# Shaping a nanobody interface against a helix-turn-helix protein

The target is a helix-turn-helix domain protein from Eubacteriales: MGLDYKKIGIRIKEERLKLNISQEKLAEMIDVSKEHMSHIECGTTKLSLPTLVKICNALEITPDLILLDSIYKSKEYLKDELAKVTENCSELDFKLIVETSKAIINVNKN

The starting binder is a nanobody (VHH) of 121 residues: QVQLQESGGGLVQPGGSLRLSCAASGFTFSDRNMWWVRQAPEKGLEWVSVIVRNTGKAYYADSVKGRFTVSRDNAKNTLYLQMNSLKPEDAAQYYCAKQSTAPKNPYTQVRGQGTQVTVSS

Folding the sequences together gives this model.
């Protein structure tokens, strides 16, 4: 429906952890207090657009990654995402993904 | 094709110094933040430093601040890590890295093969 600051904060934390840097170091890079950075990652403050841009530049990511759960996603977009997730999985794992998907679809038809 | 090649590792005594180099190609080096990370046996990957594009501001893990200095030469497409006052806990495989922005694999860190730093008496 609109911005979900809790999910935004979670995604920021996930991207920061991939770089193995602390909350304090990211805060230092974007010139905010450690406390403010904690509030951003916990979703207890409304992240400003300038601050989002600073975070994205520091982590070298695009804002779409951070906003994924806050925007409407088309079926076509989700198909591409599924293809990426399954690109390197085993044949067995892929078969399980397919069978699980069939089960989900069947439940929702009823 | 992105390539990162680390060099300059070796064996050094405690308190000694080493200078690591990372030769970069296949991307516009000056446009990217450049990272140093390390991995010791039985430990996960540990962030060491980053040097930001344009400003050249550098940030360090607390464990190396004051002893290590990261720098870059954009004309030579080369990243450096000067390591002084080395300690046994600094022994690790050292990697230079950049974030991927390629459409196929965005937001994954690209690293070279690494260079080994060993600190022993």
């Amino acid at each position: 429906m609109g911005l979900d600051y809790k999910k935004i904060g979670i995604r920021i934390k996930e991207e920061r952890l991939k770089l193995n840097i602390s909350q304090e170091k990211l805060a230092e890079m974007i010139d905010v207090s450690k406390e403010h950075m904690s509030h951003i990652e916990c979703g207890t403050t409304k992240l400003s657009l300038p601050t989002l841009v600073k975070i994205c530049n520091a982590l070298e990511i695009t804002p779409d990654l951070i906003l994924l759960d806050s925007i409407y996603k088309s079926k076509e977009y989700l198909k591409d995402e599924l293809a990426k997730v399954t690109e390197n999985c085993s044949e067995l794992d892929f078969k399980l993904i397919v069978e699980t998907s069939k089960a989900i679809i069947n439940v929702n038809k009823n | 094709q992105v390539q990162l090649q680390e060099s300059g590792g070796g064996l050094v005594q405690p308190g000694g110094s080493l200078r690591l180099s990372c030769a970069a190609s296949g991307f516009t080096f000056s446009d990217r933040n450049m990272w140093w990370v390390r991995q010791a046996p039985e430990k996960g990957l540990e962030w060491v430093s980053v040097i930001v594009r344009n400003t050249g501001k550098a940030y360090y893990a607390d464990s190396v601040k004051g002893r290590f200095t990261v720098s870059r030469d954009n004309a030579k497409n080369t990243l450096y890590l000067q390591m002084n006052s080395l300690k046994p806990e600094d022994a690790a495989q050292y990697y230079c890295a950049k974030q991927s922005t390629a459409p196929k694999n965005p937001y994954t860190q690209v690293r070279g093969q690494g260079t080994q730093v060993t600190v022993s008496s």

The target's site combines the hydrophobic side chains of Leu19, Ile21, Met29, Ile61 and Leu65 with charged ones such as Lys25, in a helix, and Glu60, in a loop. The binder's CDR1 loop meets Glu60, CDR2 covers Met29, and CDR3 reaches Leu19, Ile61 and Leu65, while the framework lies against Ile21 and Lys25. Residues are numbered sequentially along each chain, without an antibody numbering scheme.

All structures and shifts in binding described here are computed predictions, unconfirmed by measurement. Each mutant is compared with its parent, the best design up to that point.

## Around target Glu60 and Ile61

The first mutant has asparagine in place of Asp31, a CDR1 residue that only grazes target Glu60. Once this change is made, the binder is predicted to bind more loosely, so Asp31 stays. The mutant has no reliable modelled pose, and so faint an original contact does not explain the loss.

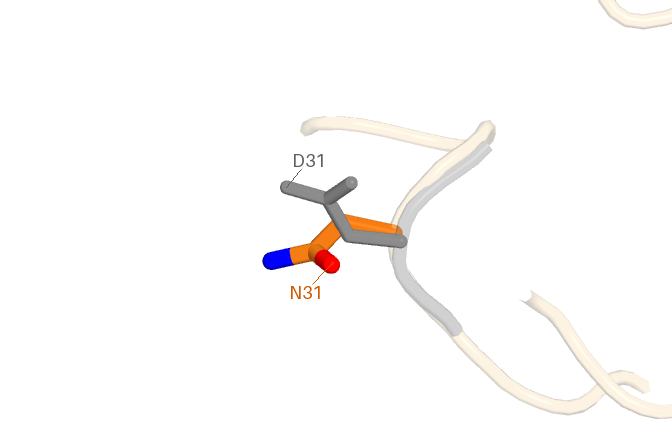
Asparagine (orange) in place of binder Asp31 (gray), with no target residue (blue in other close-ups) near enough to draw. Each close-up shows one of several predicted models, with close polar atoms joined by dashes; the discussion ignores those that don't recur across predictions.

Next comes lysine in place of Arg32, which forms a salt bridge with target Glu60. The computed verdict is a large loss in affinity, and the parent stands. Although lysine keeps the positive charge, the mutant cannot be placed with confidence. The bridge may depend on the reach and hydrogen-bonding geometry of arginine's guanidinium group.

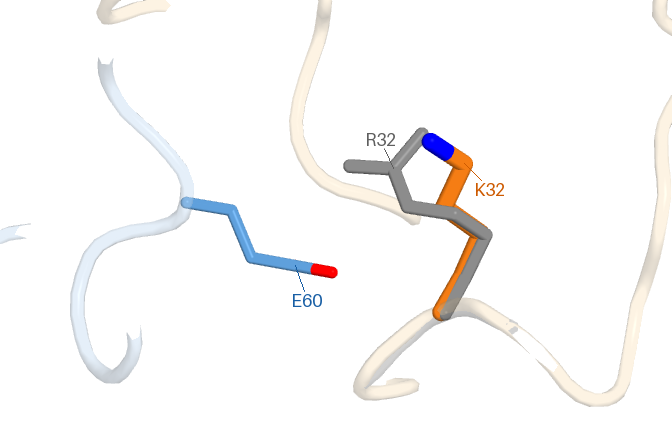
Lysine in place of binder Arg32, overlaid on the parent's pose beside target Glu60.

In CDR3, a mutant carries phenylalanine in place of Gln99, which rests against target Leu19 and Glu60 and hydrogen-bonds to the backbone of Leu59. It is predicted to engage the target far less strongly than the parent and is set aside. No dependable pose emerges; a rigid ring is perhaps too bulky for this space.

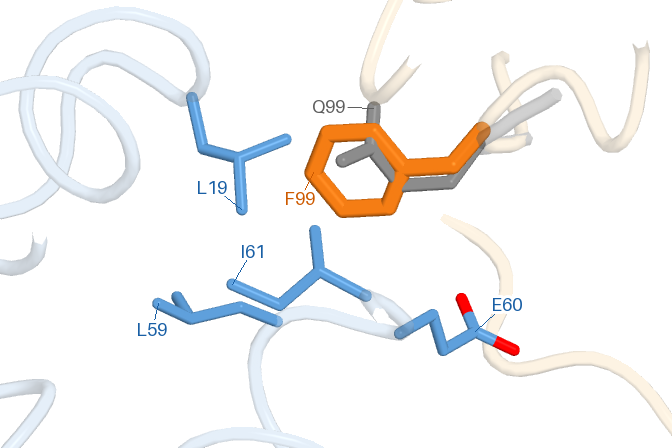
Phenylalanine in place of binder Gln99, overlaid on the parent's pose with target Leu19, Leu59, Glu60 and Ile61.

Another puts phenylalanine in place of Tyr107, a CDR3 residue that lies on target Ile61 and Leu65 and hydrogen-bonds to Thr62. The change makes predicted binding much worse and is dropped. The new contacts are uncertain, but a ring in this position may need its hydroxyl bond to sit favorably.

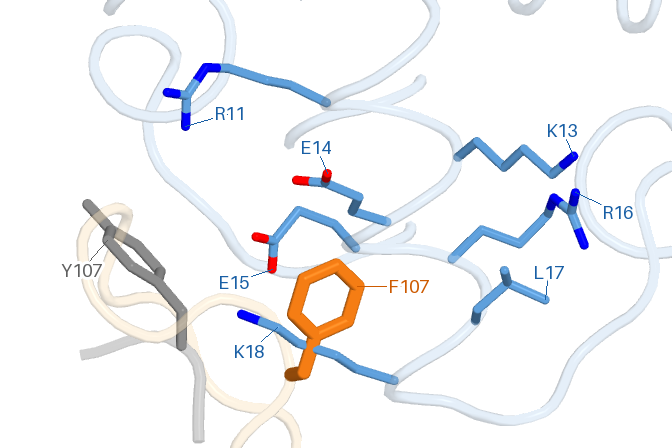
Phenylalanine in place of binder Tyr107, overlaid on the parent's pose with target residues including Glu14, Glu15 and Lys18.

## CDR2 and target Met29

Val52 of the binder lightly touches Met29 on a target helix. With alanine in its place, the binder is expected to grip the target far worse, so valine remains. The model yields no trustworthy complex. Valine's extra carbons may support neighboring binder residues more than its faint target contact suggests.

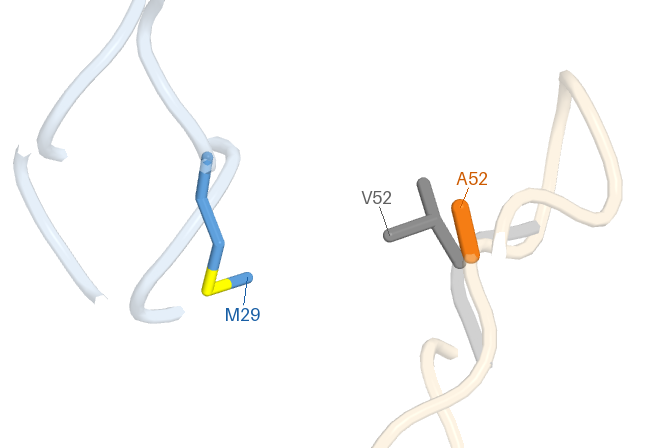
Alanine in place of binder Val52, overlaid on the parent's pose beside target Met29.

Tyrosine in place of Val52 brings a much larger side chain to the same light contact with target Met29. Once it is installed, the binder is predicted to bind far more loosely, and valine again stays. This pose is also unresolved. Losses with both a smaller and a larger residue suggest a space fitted to valine's size.

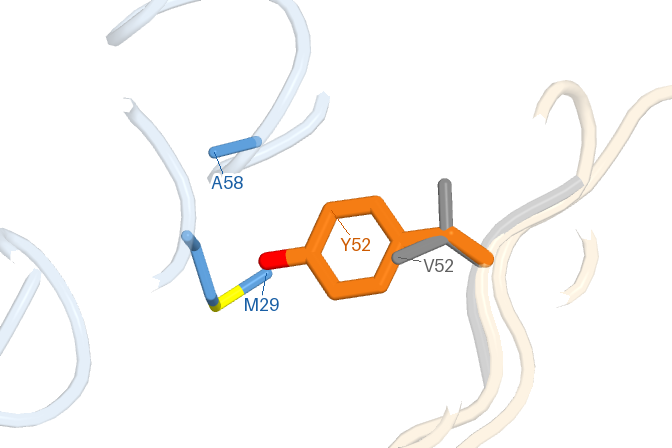
Tyrosine in place of binder Val52, overlaid on the parent's pose with target Met29 and Ala58.

## Along CDR3

The next mutant has isoleucine in place of Thr101, which makes no consistent contact with the target. The prediction is a large loss in affinity, and the change is discarded. No clear pose results, and the contacts offer no explanation.

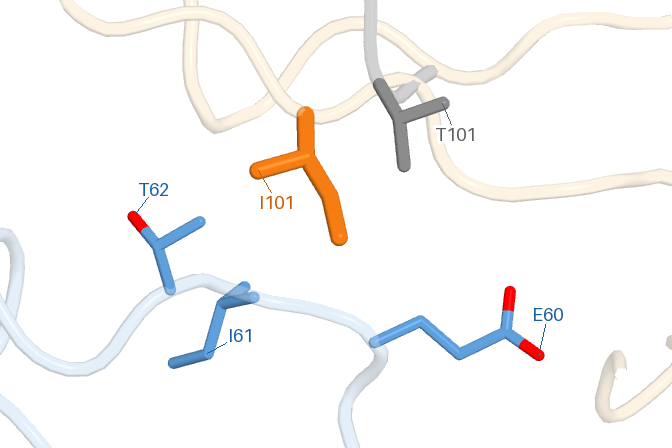
Isoleucine in place of binder Thr101, near target Glu60, Ile61 and Thr62.

Valine in place of Gln99 shortens the side chain that touches target Leu19 and Glu60 and bonds to the Leu59 backbone. This mutant is predicted to engage the target more strongly, and it becomes the parent. Val99 keeps the packing against Glu60 but gives up the hydrogen bond and, in this model, the Leu19 contact. A compact, branched residue may fit with less strain and has less flexibility to lose on binding.

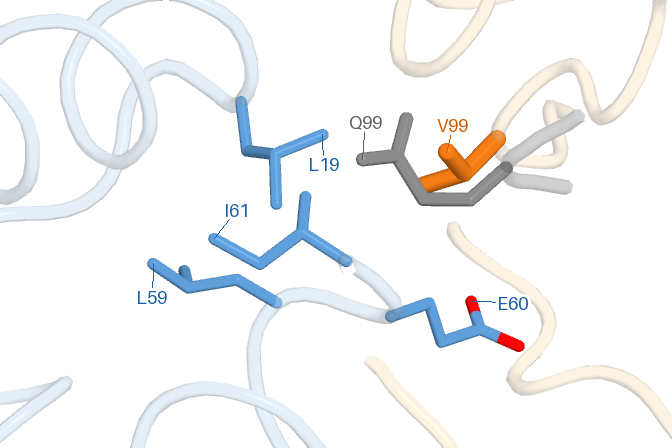
Valine in place of binder Gln99, among target Leu19, Leu59, Glu60 and Ile61.

On the Val99 parent, tyrosine goes in place of Gln109, which brushes target Lys18, Leu19 and Asn20. The change makes computed binding much worse and is not kept. The mutant finds no convincing pose, possibly because the loop, as arranged in this parent, cannot accommodate another ring.

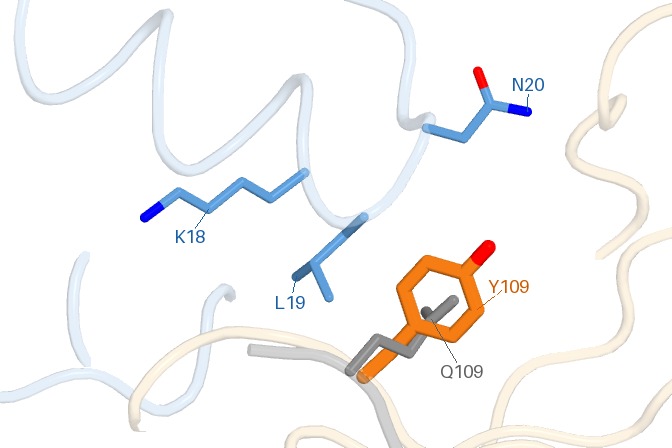
Tyrosine in place of binder Gln109, beside target Lys18, Leu19 and Asn20.

Glycine in place of Tyr107 removes the side chain that lies on target Ile61 and Leu65 and bonds to Thr62. With this change, the binder is predicted to grip the target far better, and Gly107 joins Val99 in the parent.

Glycine itself only skims target Glu15, Lys18, Leu19 and Ile61. However, binder Pro106 now packs against target Leu65 and binder Gln109 against target Leu19, while binder Asn33 loses a hydrogen bond to the backbone of target Asn57. Removing the ring, or freeing the backbone, probably lets the neighboring loop residues settle onto the hydrophobic surface.

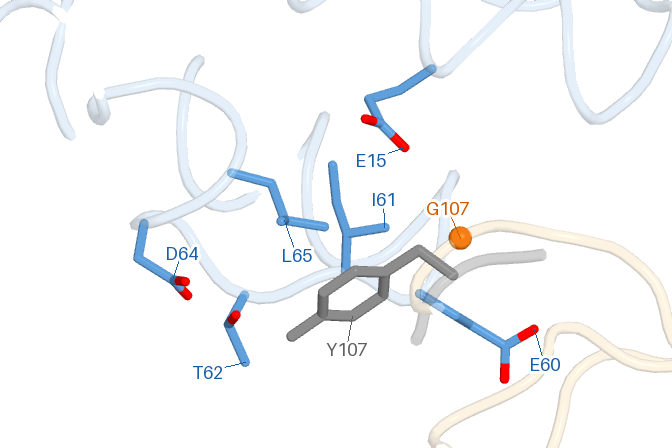
Glycine in place of binder Tyr107, with target Glu15, Glu60, Ile61, Thr62, Asp64 and Leu65.

## CDR1 and CDR3 between target Leu19 and Glu60

In CDR1, methionine goes in place of Asn33, which hydrogen-bonds to the backbone of target Ala58, rests against Glu60 and bonds to it through its own backbone. Once this change is made, predicted binding is far looser, so Asn33 is retained. The mutant's placement is uncertain. A longer, nonpolar side chain probably cannot replace a short amide against the target's backbone.

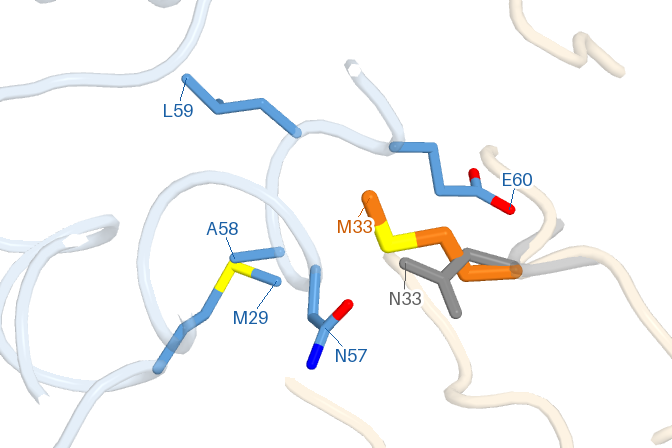
Methionine in place of binder Asn33, overlaid on the parent's pose with target Met29 and Asn57 through Glu60.

Proline in place of Thr108 alters a CDR3 residue in slight contact with target Lys18. The computed result is a large loss in affinity, and threonine stays. No reliable complex is obtained. Proline restricts the backbone and removes its amide hydrogen, either of which could distort the loop beside Gly107.

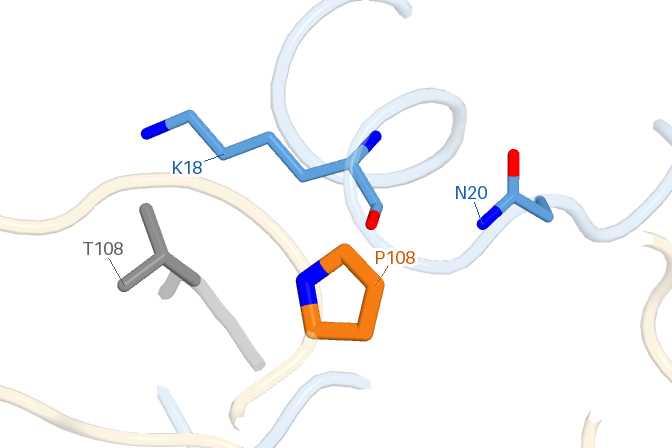
Proline in place of binder Thr108, overlaid on the parent's pose with target Lys18 and Asn20.

Isoleucine in place of Val99 adds one carbon to a residue that, in this parent, touches both target Leu19 and Glu60. The mutant is predicted to engage the target far less strongly, and valine is kept. Ile99 retains those contacts and also reaches target Leu59. More contact need not mean a better fit, since the extra bulk may crowd a tight space.

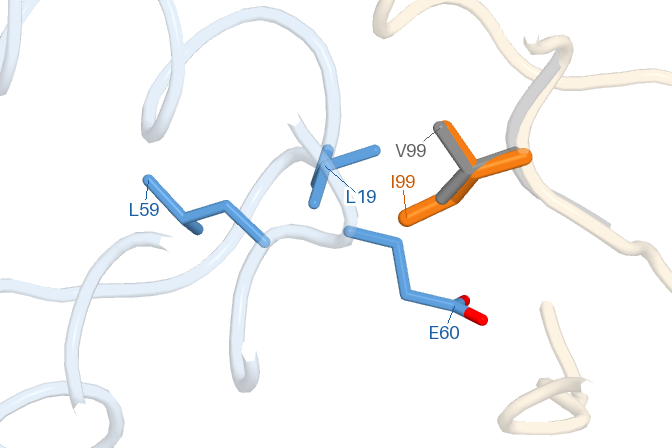
Isoleucine in place of binder Val99, against target Leu19, Leu59 and Glu60.

Tyrosine in place of Gln109 is now tried on the Gly107 parent, where the glutamine rests on target Leu19. The change makes predicted binding better and is carried forward. Tyr109 packs against Leu19 and hydrogen-bonds to its backbone. Binder Asn33 regains its bond to the backbone of target Asn57, and binder Trp35 gains a hydrogen bond to target Glu60 while losing its packing against Ile21.

The same change was strongly disfavored alongside Tyr107. Because the two parents differ only at that position, the predicted benefit depends on the change to Gly107, which plausibly makes room for the ring or brings it into position.

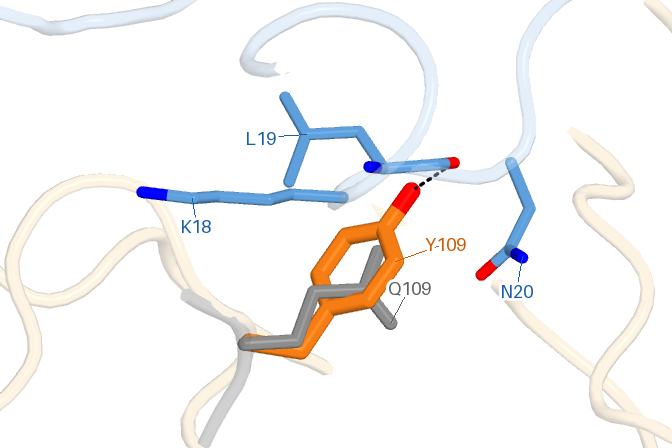
Tyrosine in place of binder Gln109, with target Lys18, Leu19 and Asn20.

The Tyr109 parent next receives asparagine in place of Arg32, still the salt-bridge partner of target Glu60. With asparagine, the binder is expected to grip far worse, so arginine stays. The pose is undetermined, but a short, neutral amide presumably lacks both the reach and the charge required.

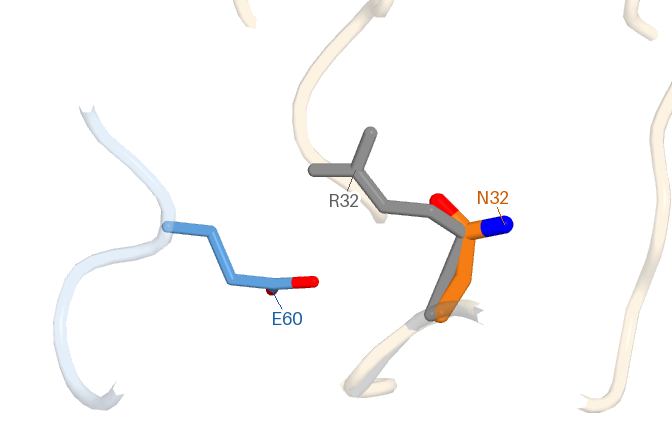
Asparagine in place of binder Arg32, overlaid on the parent's pose beside target Glu60.

Histidine in place of Arg32 puts an imidazole ring at the same bridge to target Glu60. Once it is introduced, the binder is predicted to bind far more loosely, and the parent is unchanged. Again no firm pose appears. Histidine is shorter and mostly uncharged at neutral pH, so it probably cannot sustain the pairing.

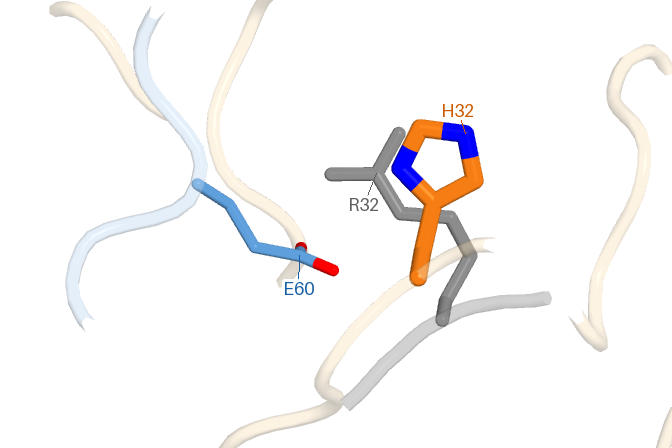
Histidine in place of binder Arg32, beside target Glu60.

## CDR3 against target Leu19

Asparagine in place of Val99 puts a polar group where valine packs against target Leu19 and Glu60. The prediction is a large loss in affinity, and Val99 remains. The new contacts cannot be assigned. Small size alone seems insufficient, perhaps because this short amide would be buried without a hydrogen-bond partner.

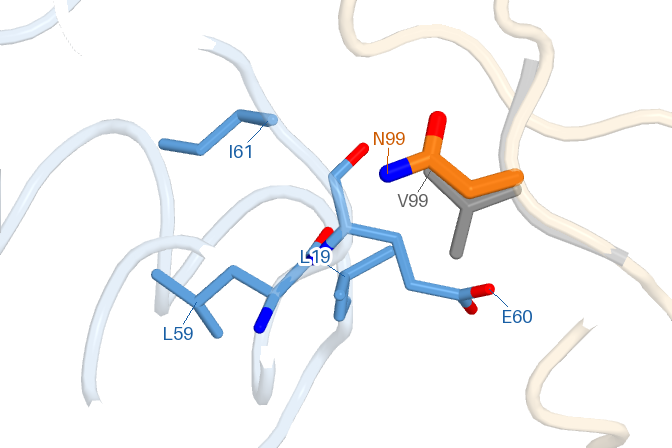
Asparagine in place of binder Val99, overlaid on the parent's pose with target Leu19, Leu59, Glu60 and Ile61.

Leucine goes in place of Tyr109, which lies against target Leu19 and bonds to its backbone. The mutant is modelled as engaging the target far less strongly, so tyrosine stays. Leu109 still touches Leu19 but makes no hydrogen bond. Binder Trp35 recovers its contact with target Ile21, yet the hydrogen bonds from binder Asn33, Trp35 and Pro106 to target Asn57, Glu60 and Lys18, respectively, disappear. Tyrosine thus appears to help align the wider interface.

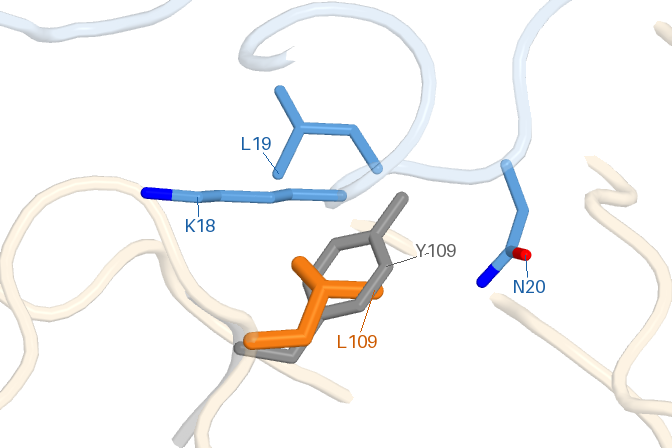
Leucine in place of binder Tyr109, beside target Lys18, Leu19 and Asn20.

Leucine in place of Gly107 adds a side chain where glycine skims target Glu15, Lys18, Leu19 and Ile61. With leucine, the binder is predicted to grip far worse, and glycine is retained. No credible pose is found; the added bulk may keep the loop from lying close to the target.

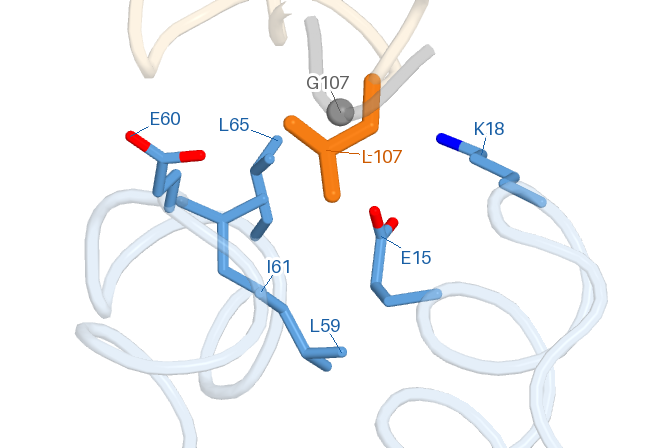
Leucine in place of binder Gly107, overlaid on the parent's pose with target residues including Glu15, Lys18, Ile61 and Leu65.

## The whole interface

The best design has valine in place of Gln99, glycine in place of Tyr107 and tyrosine in place of Gln109. It is predicted to bind far better than the starting nanobody, and its interface is modelled with confidence.

Its sequence is: QVQLQESGGGLVQPGGSLRLSCAASGFTFSDRNMWWVRQAPEKGLEWVSVIVRNTGKAYYADSVKGRFTVSRDNAKNTLYLQMNSLKPEDAAQYYCAKVSTAPKNPGTYVRGQGTQVTVSS

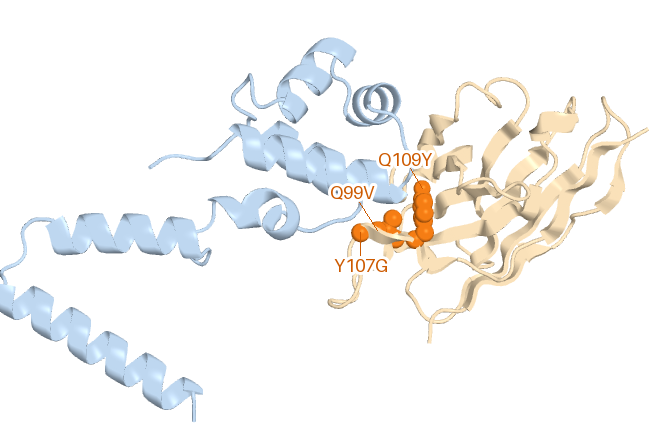
The final complex, with the target in pale blue, the binder in pale orange and the side chains that differ from the start as orange spheres.

The predictions favor a binder that holds target Glu60 and Leu19 together. At Glu60, they favor binder Arg32 for the salt bridge and Asn33 for hydrogen bonds to the glutamate and the nearby target backbone. Binder Trp35 and a small, nonpolar Val99 each touch both target residues. At Leu19, they favor Tyr109 for packing and a backbone hydrogen bond, provided it is paired with Gly107, which also appears to let binder Pro106 reach target Leu65.

The remaining contacts persist from the starting design, though their importance is untested. Binder Val50 and Tyr59 cover target Met29, binder Trp47 lies on target Asn20, Ile21 and Lys25, and binder Tyr60 and Asp62 make polar contacts with that lysine.

In the binder, the predictions disfavor replacing Arg32 even with lysine, putting a larger or polar residue at 99, returning bulk to 107, or settling for leucine's packing alone at 109. They also caution against treating Asp31, Val52, Thr101 and Thr108 as free positions: these make little or no contact with the target, yet every change tried there weakens predicted binding.